# Sequence edits in a nanobody designed against a DjlA domain protein

The target is the co-chaperone DjlA N-terminal domain-containing protein from Imperialibacter.

Target sequence: MNVRKHLSALIGLALVDHDFSDNEKHLILSIGKAHKISEREIEELILRPEKVDMDSLNDDQKFELLYDLVLLMKVDREVYYSEINYCQEIATRLGFDKAVIAELSSKIYSDPAITSDKAHLRQKVLAFKKA

Starting nanobody, numbered sequentially along the chain: QVQLQESGGGLVQAGGSLRLSCAKSGRLRGILLMGWFRQAPGKEREFVAAIRELTDKTNYADSVKGRFTILRDKGMNTAYLQMNSLEPEDTAVYYCAAVRSPEFREDIVDFWGQGTQVTVSS

A model of the two together, with the target as the first chain:
Amino acid sequence: MNVRKHLSALIGLALVDHDFSDNEKHLILSIGKAHKISEREIEELILRPEKVDMDSLNDDQKFELLYDLVLLMKVDREVYYSEINYCQEIATRLGFDKAVIAELSSKIYSDPAITSDKAHLRQKVLAFKKA
Amino acid sequence: QVQLQESGGGLVQAGGSLRLSCAKSGRLRGILLMGWFRQAPGKEREFVAAIRELTDKTNYADSVKGRFTILRDKGMNTAYLQMNSLEPEDTAVYYCAAVRSPEFREDIVDFWGQGTQVTVSS
């Protein structure tokens, strides 16, 4: 999945029930900057998000989307049920048991000084795939 | 459907200060800029200030630069217009506006507030 589609999915999560929080805005801008996506391009994606075909994603792309969705959810330490439910819906549409969101949430920290073995976490997450 | 609810207008003496608020509600996706226009009696509505929702970059009409400041809260649901050093010429109905466009111009405003009266007495 290209960076524009990845950002479009994340933007959709951030805006489903409210405006961007400042923390969510910073995360979206930081992800965009890391991938050389300009502020103007991010504004265009907010206006006209690229369509994401969830069925076309490979396992690595699915993991990266779920990882960033959970990270975005945790950027504002007040986790809300609507955000959890939305992340679970995305996980189900990607072919995972919705319990994967709780697993990711328990292992992903918003503080970059706290590290986790992302490669190991990827393998644990892929064990939540439905047959 | 976005709804904009304005508040904070009123009567103030010249040299005074006033803060206008504009709360957004509804489907907020795609709003890129918020800002204010004003309309004095017998005059055309004119641009006052705008702020980009993603970056907080601001733009002001020359007539208000240095006196007015546009801000938003951390949740991005409310924009504020802090008006300092008010002059009688600032007397107008102030309209909050939101656009789903990278440009902030009156002819492309998607949503308008109801307007709030600001009156500056000498």

All structures and binding effects described here are computed, not measured.

## 1. Positions 30, 55 and 102

Tyrosine in place of Gly30 (CDR1), leucine in place of Thr55 (CDR2) and tryptophan in place of Pro102 (CDR3) are together expected to reduce affinity. In the starting design, Gly30 grazes target Ile46 and Leu47, Thr55 rests against target Glu39, and Pro102 meets target Arg40. The mutant cannot be placed reliably, perhaps because of its added bulk. The starting design remains the reference, the best so far.

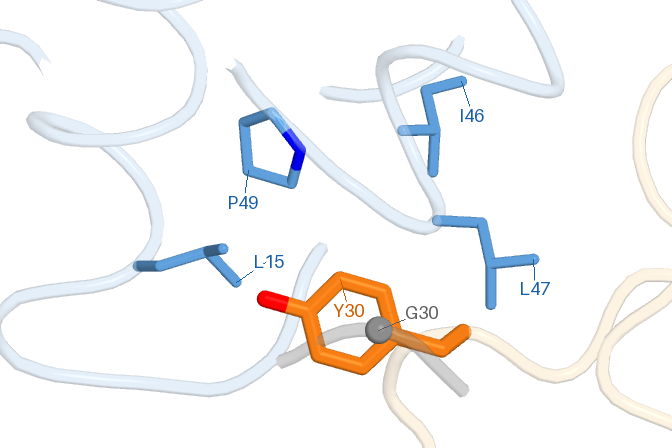
Tyrosine (new, orange) in place of Gly30 (old, gray), with target Leu15, Ile46, Leu47 and Pro49 (blue). Only one of the repeated predictions is pictured each time, with dashes for its possible hydrogen bonds; the discussion ignores those that don't recur across predictions.

## 2. Positions 32 and 54

With histidine in place of Leu32 (CDR1) and lysine in place of Leu54 (CDR2), the modelled interaction gets weaker. Leu32 lies against target Glu43 and Ile46, while Leu54 occupies a largely hydrophobic patch that includes target Phe20, Leu29, Ile42 and Ile46. No dependable pose emerges, and burying a charge in that patch is one plausible cause.

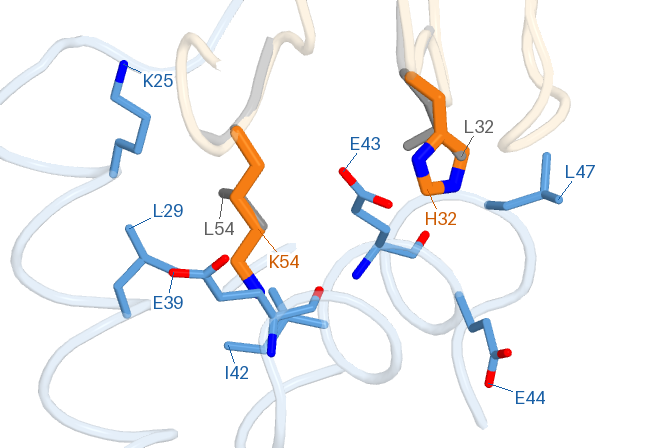
Lysine in place of Leu54 and histidine in place of Leu32, overlaid on the reference pose with target Leu29, Ile42 and Glu43.

## 3. Positions 30, 32 and 102

The mutant with arginine in place of Gly30, valine in place of Leu32 and leucine in place of Pro102 comes out ahead in the prediction. Arg30 lies along target Ile46 and Pro49 and hydrogen-bonds to the Ile46 backbone. Val32 keeps the leucine's contacts and adds target Leu47, while Leu102 reaches beyond target Arg40 to Glu43 and Leu47. Broader coverage of this target helix probably explains the gain, though no single edit can be credited. This mutant becomes the reference.

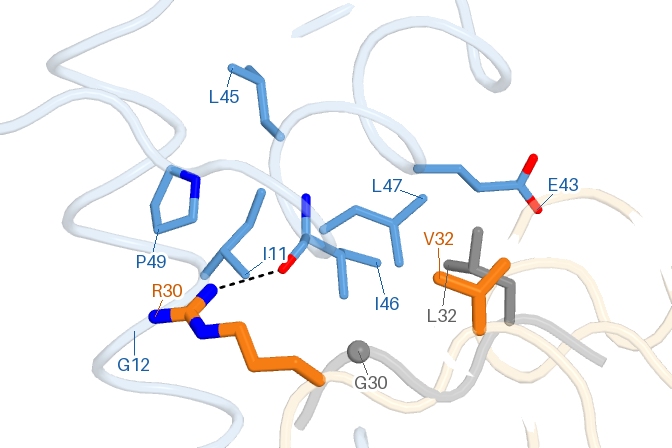
Arginine in place of Gly30 and valine in place of Leu32, with target Glu43, Ile46, Leu47 and Pro49.

## 4. Positions 31, 55 and 100

Phenylalanine in place of Ile31 (CDR1), histidine in place of Thr55 and serine in place of Arg100 (CDR3) are expected to reduce affinity sharply. Of the original residues, only Thr55 makes firm contact, with target Glu39; Arg100 merely brushes target Leu47. The mutant's placement is uncertain, so the contacts leave the loss unexplained.

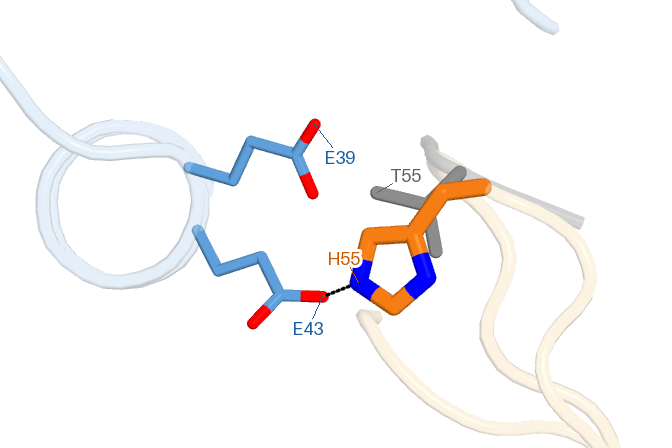
Histidine in place of Thr55, with target Glu39 and Glu43.

## 5. Positions 30, 52 and 56

Given histidine in place of Arg30 and, in CDR2, tyrosine in place of Arg52 and threonine in place of Asp56, the mutant falls far behind in the prediction. In the reference, Arg52 forms a salt bridge with target Glu43, and Asp56 with target Lys25. Neutral replacements cannot keep these pairs, and histidine may be too short to reach the target Ile46 backbone. Any of these changes could explain why no clear pose is found.

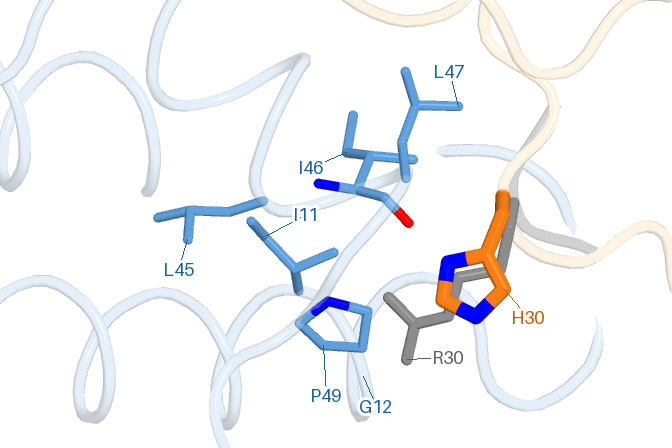
Histidine in place of Arg30, overlaid on the reference pose with target Ile46 and Pro49.

## 6. Positions 29 and 101

Lysine in place of Arg29 (CDR1) and alanine in place of Ser101 (CDR3) are expected to enhance affinity. Arg29 hydrogen-bonds to the backbone of target Val16, whereas Lys29 bonds to that of Leu15. Binder residue 101 only skims target Leu47 in either form. Lysine may fit this target loop better, but the contacts offer little further explanation. Both edits enter the reference.

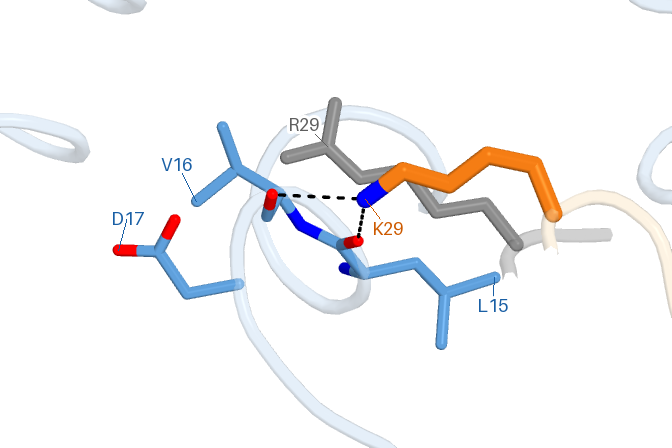
Lysine in place of Arg29, with target Leu15, Val16 and Asp17.

## 7. Positions 52, 54 and 100

With serine in place of Arg52, histidine in place of Leu54 and lysine in place of Arg100, the modelled interaction gets much weaker. Serine cannot maintain the salt bridge to target Glu43, and histidine brings a polar ring to the position facing target Phe20, Leu29 and Ile42. Both are likely costs, although the mutant has no trustworthy pose to inspect.

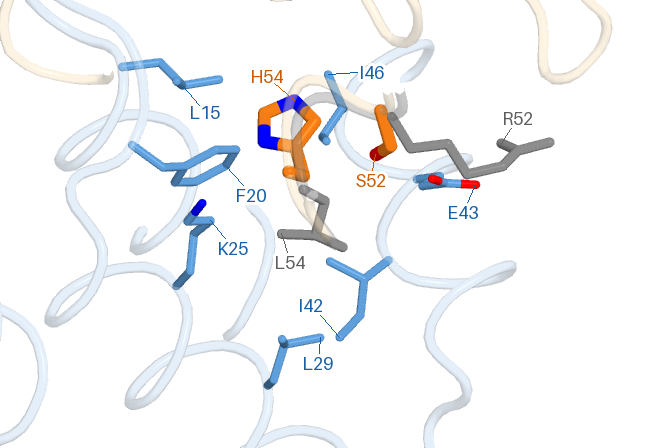
Histidine in place of Leu54 and serine in place of Arg52, overlaid on the reference pose with target Phe20, Leu29, Ile42 and Glu43.

## 8. Positions 30, 54 and 56

Tyrosine in place of Arg30, isoleucine in place of Leu54 and glutamate in place of Asp56 leave the mutant far behind in the prediction. Its binding geometry is unresolved. Tyrosine may disturb the contact Arg30 makes with target Ile46. The other edits preserve chemistry but alter branching or length, which could matter at the hydrophobic patch and at target Lys25.

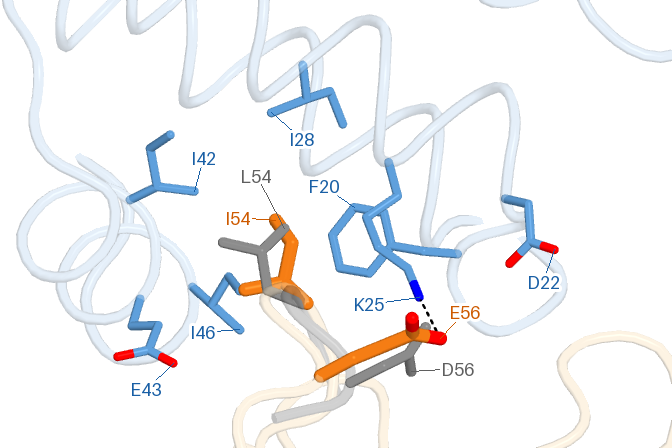
Isoleucine in place of Leu54 and glutamate in place of Asp56, with target Phe20, Asp22, Lys25 and Ile42.

## 9. Positions 100 and 102

Isoleucine in place of Arg100 and proline in place of Leu102 are expected to reduce affinity greatly. No convincing pose results. Restoring proline removes the leucine that spans target Arg40, Glu43 and Leu47, so the loss is consistent with a role for Leu102 in mutant 3. Removing Arg100 may also contribute, despite its faint contact.

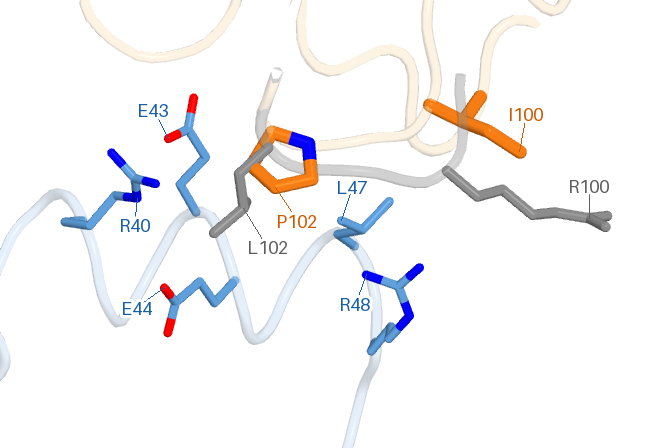
Proline in place of Leu102 and isoleucine in place of Arg100, with target Arg40, Glu43 and Leu47.

## 10. Positions 32, 54 and 100

The mutant with isoleucine in place of Val32, valine in place of Leu54 and valine in place of Arg100 comes out behind in the prediction. Binder positions 32 and 100 keep their partners. Leu54, however, touches target Phe20, Leu29, Ile42 and Glu43, whereas Val54 retains only Leu29. Valine appears too short to fill the patch.

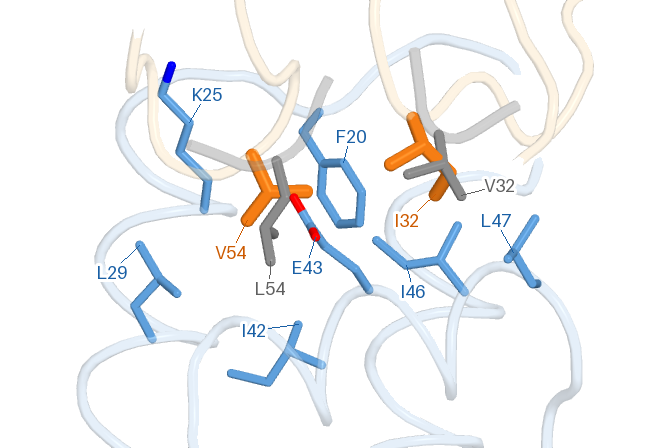
Valine in place of Leu54 and isoleucine in place of Val32, with target Phe20, Leu29, Ile42 and Ile46.

## 11. Positions 31, 54 and 56

Valine in place of Ile31, valine in place of Leu54 and glutamate in place of Asp56 make the modelled interaction much weaker. The pose becomes uncertain. Because Val54 still allows a defined pose in mutant 10, the other edits probably add to the loss. Ile31 scarcely meets target Ile46 but may support its own loop, and glutamate may misalign the salt bridge to target Lys25.

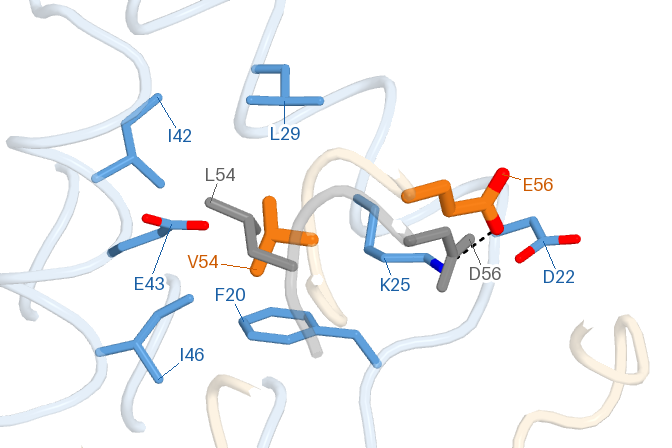
Valine in place of Leu54 and glutamate in place of Asp56, with target Phe20, Asp22, Lys25 and Leu29.

## 12. Positions 28, 53 and 107

With isoleucine in place of Leu28 (CDR1), methionine in place of Glu53 (CDR2) and glutamate in place of Asp107 (CDR3), the modelled interaction gets stronger. Glu53 holds a negative charge near target Asp19, whereas neutral Met53 rests against it. Framework Lys74 also shifts from target Asp22 to Asp19, Phe20 and Ser21. Binder residues 28 and 107 make no consistent target contact before or after, so relief of repulsion is the likeliest explanation, though it is not tested alone. The reference takes on all three edits.

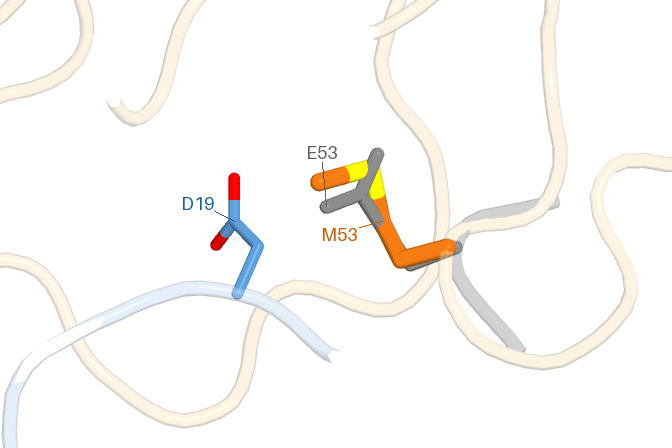
Methionine in place of Glu53, with target Asp19.

## 13. Positions 30, 54 and 100

Serine in place of Arg30, phenylalanine in place of Leu54 and tyrosine in place of Arg100 are expected to reduce affinity substantially. Serine lacks the reach of Arg30 across target Ile46 and Pro49, and phenylalanine may overfill the patch that leucine occupies. Without a reliable pose, both explanations are tentative.

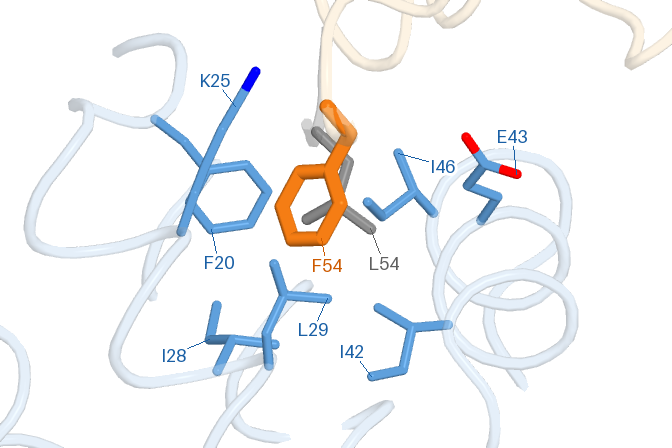
Phenylalanine in place of Leu54, with target Phe20, Leu29 and Ile42.

## 14. Positions 55, 100 and 102

Asparagine in place of Thr55, isoleucine in place of Arg100 and glutamine in place of Leu102 put the mutant far behind in the prediction. Asn55 gains hydrogen bonding to target Glu39, and Gln102 to target Arg40. However, Gln102 gives up target Leu47, binder Val32 loses target Ile46, and binder Lys29 no longer bonds to the backbone of target Leu15 and Val16. The new polar contacts apparently fail to offset these losses.

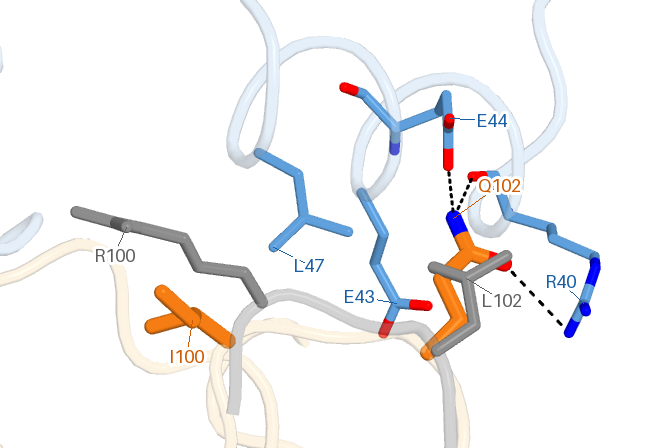
Glutamine in place of Leu102 and isoleucine in place of Arg100, with target Arg40, Glu43 and Leu47.

## 15. Positions 31 and 100

With glycine in place of Ile31 and lysine in place of Arg100, the modelled interaction gets far weaker. Both positions keep their marginal contacts, with target Ile46 and Leu47 respectively. Elsewhere, binder Lys29 loses its hydrogen bonds to target Leu15 and Val16, and binder Lys74 exchanges target Asp19 for Asp22. This suggests an indirect effect, perhaps a loosening of CDR1 by glycine.

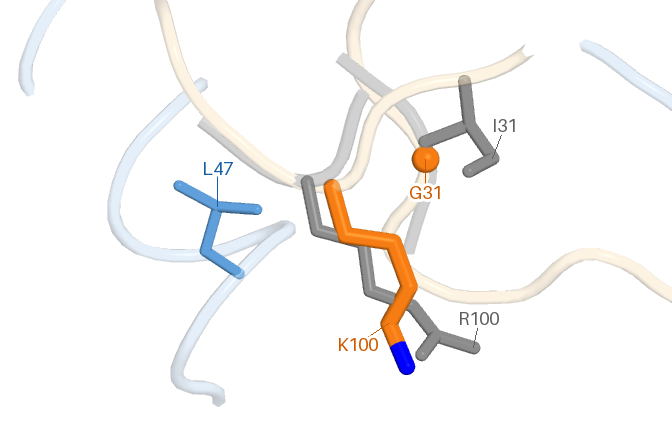
Glycine in place of Ile31 and lysine in place of Arg100, with target Leu47.

## The final design and the target's preferences

Mutant 12, which also carries the edits of mutants 3 and 6, is the best overall. It comes out far ahead of the starting design in the prediction, with moderate confidence in its interface.

Final sequence: QVQLQESGGGLVQAGGSLRLSCAKSGRIKRIVLMGWFRQAPGKEREFVAAIRMLTDKTNYADSVKGRFTILRDKGMNTAYLQMNSLEPEDTAVYYCAAVRALEFREEIVDFWGQGTQVTVSS

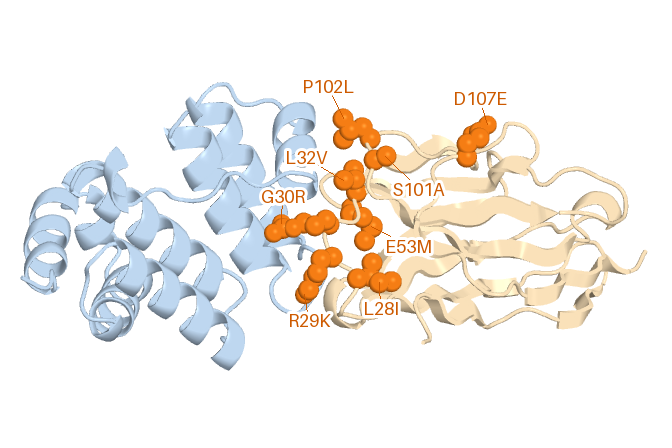
The final complex, with the target in pale blue, the nanobody in pale orange and side chains that differ from the start as orange spheres.

The predictions favor leucine at binder position 54, against target Phe20, Leu29 and Ile42; every mutant that replaces it falls behind, though always with other edits present. They also favor binder Arg30, Val32 and Leu102 together, laying long or nonpolar side chains over the target surface around Ile46 and Leu47.

Around this core, the models favor complementary charges: binder Lys24, Arg52, Asp56 and Lys57 pair with target Asp19, Glu43, Lys25 and Glu39, respectively. The target's Leu15 to Asp19 stretch appears to suit a hydrogen-bond donor such as lysine at binder position 29 and a neutral side chain at 53.

The predictions argue against an acid at binder position 53, changes of shape or polarity at 54, and trading nonpolar contact for hydrogen bonds at 102. They also favor retaining binder Ile31 and Arg100, which hardly touch the target but may support the loops that do.